User: How can a minibinder grip an exposed strand edge and the acidic helix beside it, where polar groups must trade water for protein partners? The target is a metal-binding protein from Geoglobus.

Target: MDLVELIAEMAERKGIRVDSISVIEKIKTDSRTRWKCKFGCMYYGKRYSCPPEVPENFTEFIGSYRKAVVITYSFRDYMEDKKRMQELLPELESRLLEKYPLAFALFPGGCDLCDECSYEKTGECVKKERVRPSVSSMGIIVSQFGIRIGDSRSVAVILLD

Starting binder: MRYIAELPGGIYVVVTPDELEELRRLVRNALAEGDVGAIEFNGQRLEVERSDDPPVKVIKELR

Here is the predicted structure of the unmutated complex.
């Protein structure tokens, strides 16, 4: 099954309204996103998906990939659709490992997989194998993908190869 | 209900039939005078470039 078809079909079955899927060769990073994480995000230090738990070498990490897929989706309920996407992404990544052994998903925003976050409460995440770093924690500014601020849209990324 | 469609330049969108007709018009206009253009579609700026393929190619119906 083709990459784009797989993503679109799996997302549709999850009730996620995918708008676009782009295969790109270069994602630009900007370390200034980490300042916005620390001083502007309620999840800083409270999610396994977010700084400071996420390593600071994101420029090198992102730059080591020559291919990625960028998925934009529309939401009607921000939190429910975010959780659906965060549940989908590890499944997509797993399906892609046969062709892309180093496939690595990035979450739209900080992790909301659990009703009560164990990392925030105890310092230990109980779903480490399914949690992925947020797009912004990796220095990625979504406007490079043509997204307007204030729309009911979010972005997920899967690094491929 | 919705289709996976390919834009010139390798971007894929998931659209309704009405959106597909709008998309075809937008892409045709964007490439009327050159090999590269941009469209605004559903709040997203998409860059397109001329190819040998039709301006919008339907890949598959979802569902």

Model: The starting model pairs backbones: binder Y12 and V14 with target I21 and D19, and binder R45 with target G146. Binder R2 and K60 meet the helix's glutamates. All structures and verdicts here come from computation, not from measured affinities. Changes are always in the binder, and their contact partners are in the target. Each variant is compared with the reference, the best design so far, and is discarded unless it replaces it.

User: What about R2E+I11Y+L62F? R2 forms a salt bridge with target E12 and bonds to the V18 backbone, I11 grazes I21 and S22, and L62 rests on A8 and E9.

Model: The predicted loss is large, with no reliable placement of the binder. Glutamate facing E12 may be repelled, though the other changes could contribute.

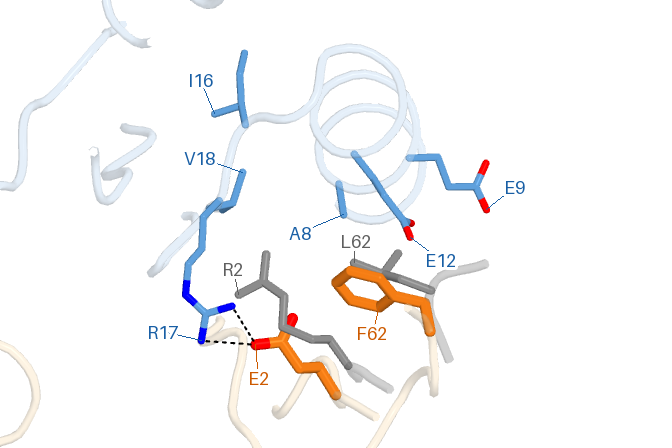
L62F and R2E near target A8, E9, E12 and V18, with old side chains gray, new ones orange and target residues blue. Throughout, dashed lines are the polar contacts of just the one model drawn; the text goes by what most predictions agree on, which may be fewer bonds.

User: And I11T+L26A? I11 has only that light contact, and L26 has no steady partner.

Model: The modelled interface improves, making this the reference. T11 still only brushes the target, but binder F41 and N42 now engage target D19. Neither new side chain directly explains the gain.

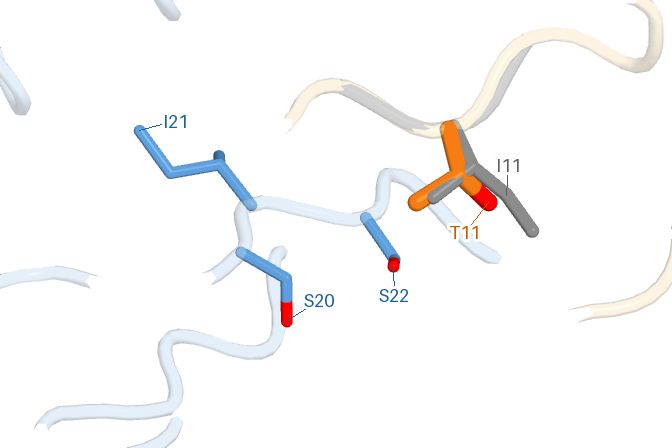
I11T beside target S20, I21 and S22.

User: Y12W+V13R+F41Y? Y12's ring lies on target V4, V13 skims D19 and S20, and F41 touches D19.

Model: This is far inferior by the score. W12 adds V23 and R13 meets S20, but Y41 leaves D19, and binder Q44 loses a hydrogen bond to target T72. The bulkier residues may shift the fit.

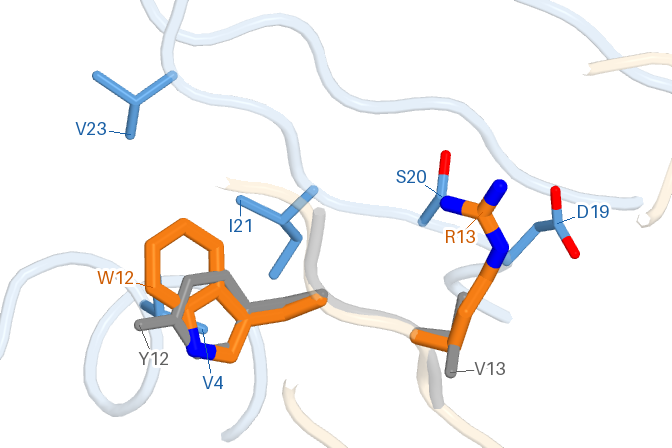
Y12W and V13R near target V4, S20, I21 and V23.

User: Y12M+N42H+G43Y+Q44T? Y12 covers target V4, N42 bonds to D19, G43 pairs with R148, and Q44 hydrogen-bonds to S20, T72 and the F145 backbone.

Model: The modelled interface deteriorates sharply. M12 keeps V4 and Y43 adds D151, but H42 drops the D19 bond and T44 trades glutamine's bonding partners for R153. Threonine is probably too short to span them.

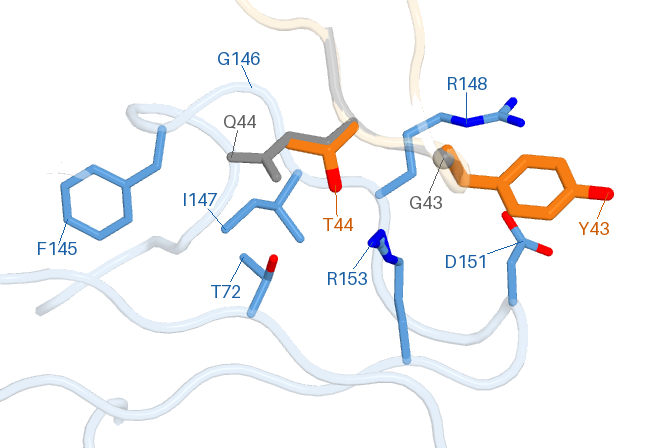
Q44T and G43Y near target T72, F145, D151 and R153.

User: R2Q+Y12L+E40M+F41M? R2 and E40 form salt bridges with target E12 and R148, while Y12 and F41 touch V4 and D19.

Model: The set is computed to be very unfavorable, and the binder's position is uncertain. Neutral replacements cannot make those salt bridges, which may be part of the cost.

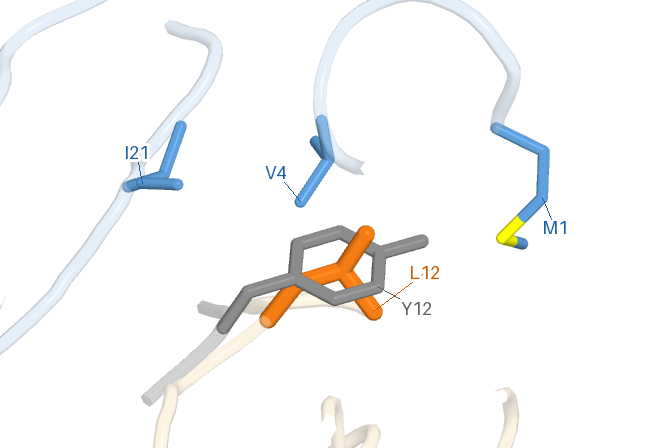
Y12L near target M1, V4 and I21.

User: R2H+I4F+E40I? R2 and E40 hold those bridges, and I4 sits against target E5 and A8.

Model: A large predicted loss follows, without a trustworthy docking. The charge pairs are presumably sacrificed, and phenylalanine might crowd the helix.

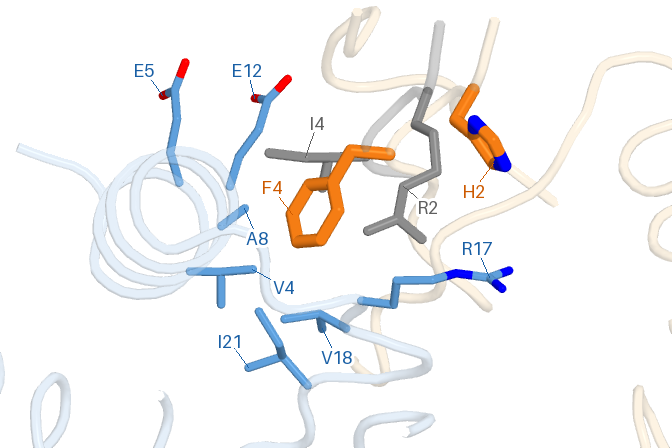
I4F and R2H near target E5, A8 and E12.

User: Y12F+K60Y? Y12 contacts target V4, and K60 pairs with E5 and E9.

Model: These are predicted to destabilize the complex greatly. F12 keeps V4 and Y60 hydrogen-bonds to E9, but lysine's salt bridges disappear, as do binder F41's contact and N42's bond with target D19. Lost charge and the missing hydroxyl at 12 are both possible causes.

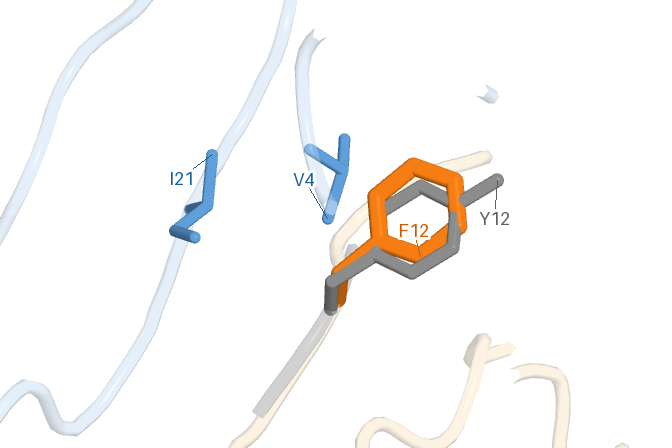
Y12F beside target V4 and I21.

User: R2K+Q44L+R45H? R2 reaches target E12, R17 and V18, Q44 bonds to S20, T72 and F145, and R45 pairs with G146.

Model: By the score, it is much inferior. K2 keeps only the E12 bridge, L44 leans on R153, and H45 touches R148 without the G146 pairing. Leucine's side chain cannot hydrogen-bond, so keeping a charge at 2 apparently cannot offset the lost polar contacts.

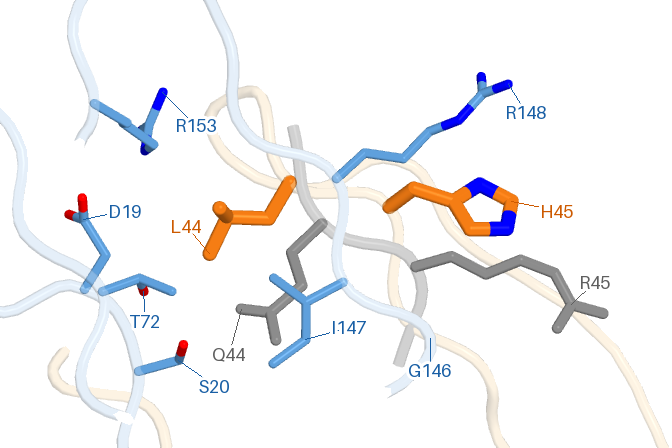
Q44L and R45H near target S20, T72, G146, R148 and R153.

User: R2E+K60F? Both original residues bind helix glutamates, R2 at target E12 and K60 at E5 and E9.

Model: The modelled interface deteriorates severely, leaving no dependable arrangement. Removing positive charges and adding an acid probably suits this acidic surface poorly.

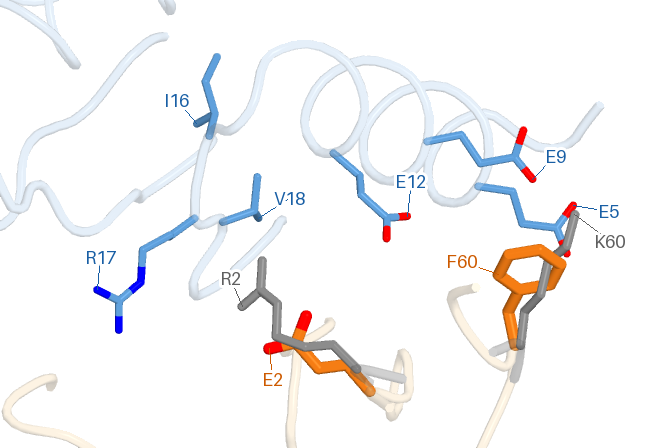
R2E and K60F near target E5, E9 and E12.

User: E19S+F41W+N42K? Binder E19 brushes target R17, while F41 and N42 contact target D19.

Model: The predicted loss is substantial. S19 and W41 have no steady partners, and K42 touches D19 without a hydrogen bond or salt bridge. Geometry there may matter more than opposite charge.

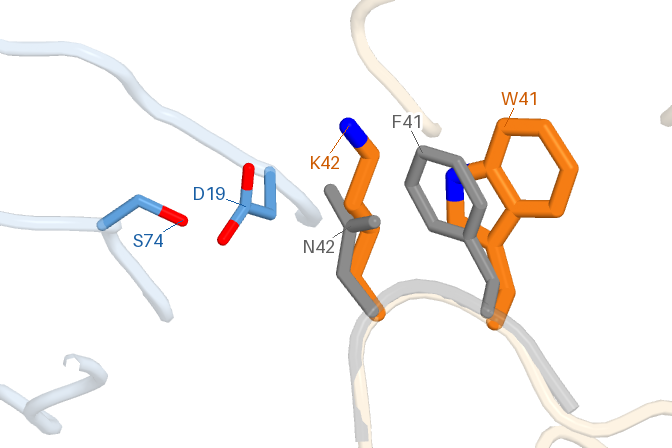
N42K and F41W near target D19 and S74.

User: Y12D+V13E+E19M+F41I? Y12 lies on target V4, V13 grazes D19 and S20, binder E19 grazes R17, and F41 meets D19.

Model: This is computed to be strongly unfavorable, with no convincing bound position. The new acids would plausibly face nonpolar V4 and acidic D19, both poor partners.

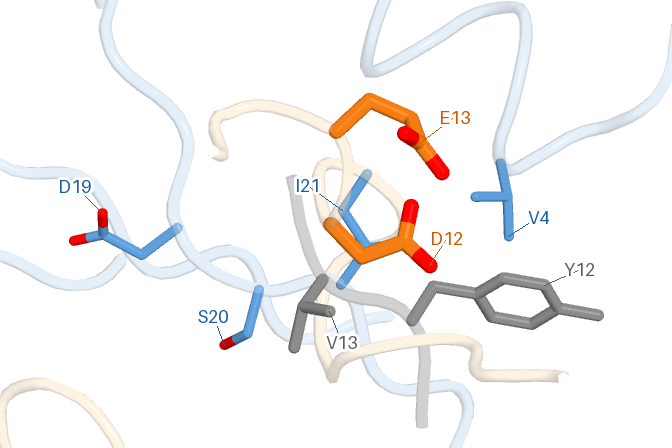
V13E and Y12D, overlaid on the reference pose, near target V4, D19, S20 and I21.

User: L46I+S51A+R63Q? None of these residues steadily touches the target.

Model: The variant is superior by the score and becomes the reference. The replacements also stay off the interface, and binder Q44 loses its bond to target T72, so the contacts do not explain the gain.

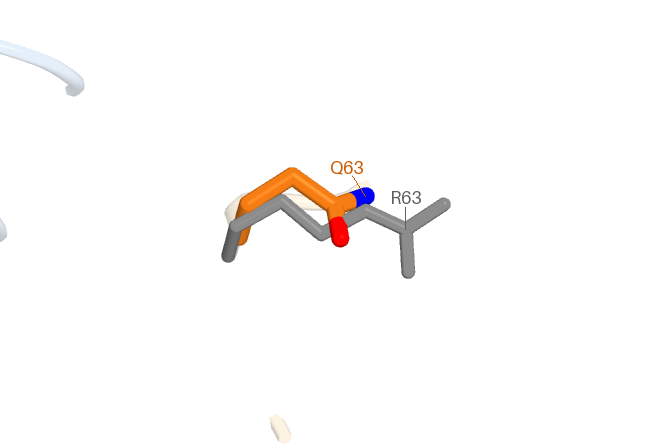
R63Q, with no target residue close enough to draw.

User: Y12R+V13I+E19D? Y12 covers target V4, V13 skims the strand, and binder E19 now forms a salt bridge with R17.

Model: The prediction is a steep loss, and the binding geometry is unresolved. Arginine may suit nonpolar V4 poorly, and the shorter aspartate might miss R17.

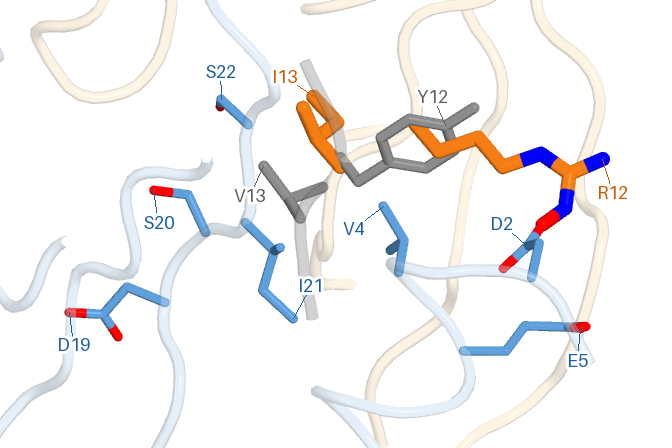
Y12R and V13I near target V4, D19, S20 and I21.

User: V13A+V14L+N29D+E47P? V13 lightly meets target D19 and S20, V14 rests on V18, and N29 and E47 lack steady partners.

Model: They are predicted to stabilize the complex, giving a new reference. L14 keeps V18 and reaches A8, binder G10 pairs with target V23, and T11 bonds to S22. Leucine may fill the space between strand and helix better, though no change is isolated.

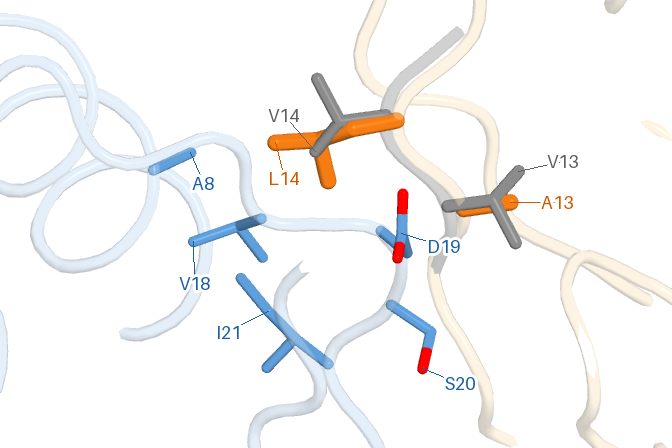
V14L and V13A near target A8, V18, D19 and S20.

User: E19A+E40Q+F41Y? Binder E19 just reaches target R17, E40 bridges to R148, and F41 contacts D19.

Model: The modelled interface deteriorates. Y41 retains D19 here, but A19 and Q40 lose steady contact, suggesting that the R148 salt bridge is useful.

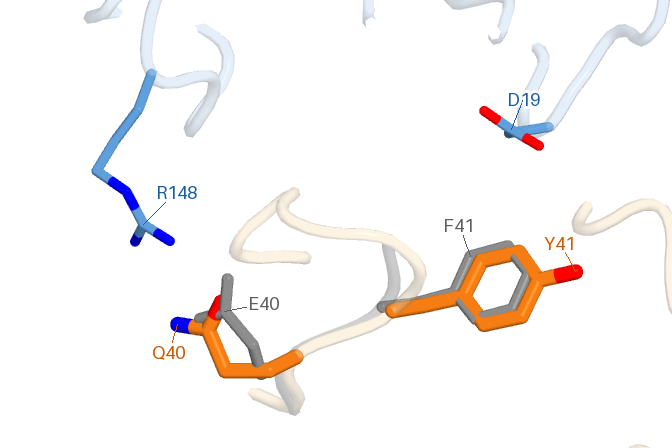
F41Y and E40Q near target D19 and R148.

User: R2L+F41V+N42D? R2 bonds to target E12 and V18, F41 touches D19, and N42 hydrogen-bonds to it.

Model: This is far inferior by the score. L2 keeps only R17, and V41 loses D19. D42 bonds to S20, T72 and R153 but sits near the like charge of D19, while binder G43 and Q44 lose their bonds to target R148 and F145. The new contacts seem insufficient compensation.

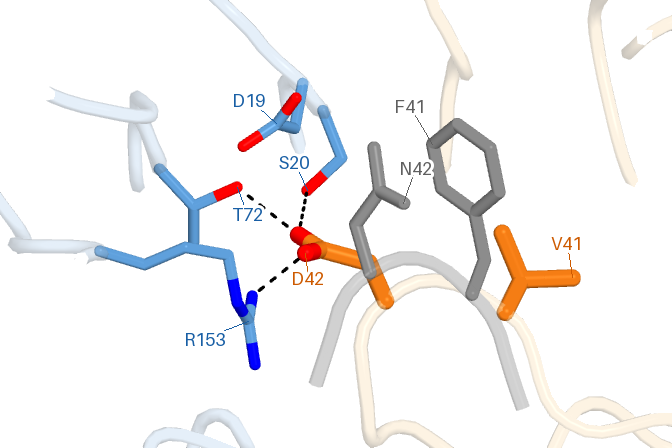
N42D and F41V near target D19, S20, T72 and R153.

User: Y12L+L14A+G43Y+K60R? Y12 touches target V4, L14 touches A8 and V18, G43 pairs with R148, and K60 bridges to E9.

Model: A major predicted loss results, with the placement in doubt. Smaller residues at 12 and 14 may leave nonpolar surface uncovered, and tyrosine could strain the glycine loop.

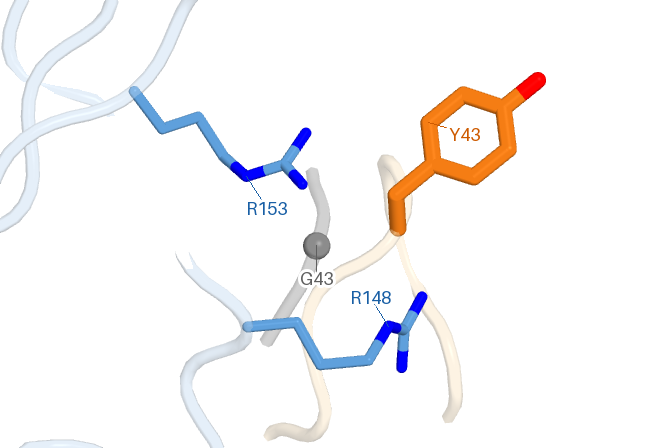
G43Y, overlaid on the reference pose, near target R148 and R153.

User: Which design comes out best?

Model: The one carrying I11T+L26A, L46I+S51A+R63Q and V13A+V14L+N29D+E47P. Its predicted interface is confident and far superior to the start.

Final binder: MRYIAELPGGTYALVTPDELEELRRAVRDALAEGDVGAIEFNGQRIPVERADDPPVKVIKELQ

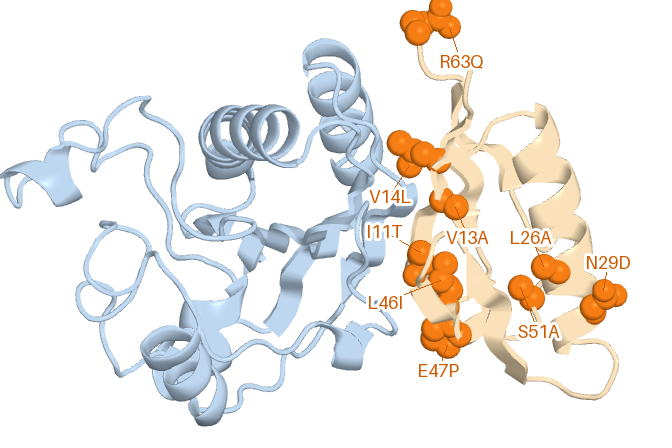
The final complex, with the target pale blue, the binder pale orange and side chains that differ from the start as orange spheres.

User: What does this target want from a binder?

Model: The predictions favor backbone pairing from binder G10, Y12 and L14 to target V23, I21 and D19, and from binder G43 and R45 to target R148 and G146. Beside the pairing, they favor tyrosine at 12 over target V4, and aliphatic I4, L14 and L62 around A8.

Charges are best matched: binder R2 with target E12, K60 with E9, and E40 with R148. Neutral hydrogen-bonding side chains suit the strand, with binder T11 at target S22, N42 at D19, and Q44 at S20 and the F145 backbone. Binder F41 also lies against D19.

The predictions argue against acids facing the helix, charges at 12, and replacing the amides at 42 and 44. Every variant changing binder R2, Y12, F41 or K60 is computed to be unfavorable, but the changes come in groups, so each position's individual weight remains an inference.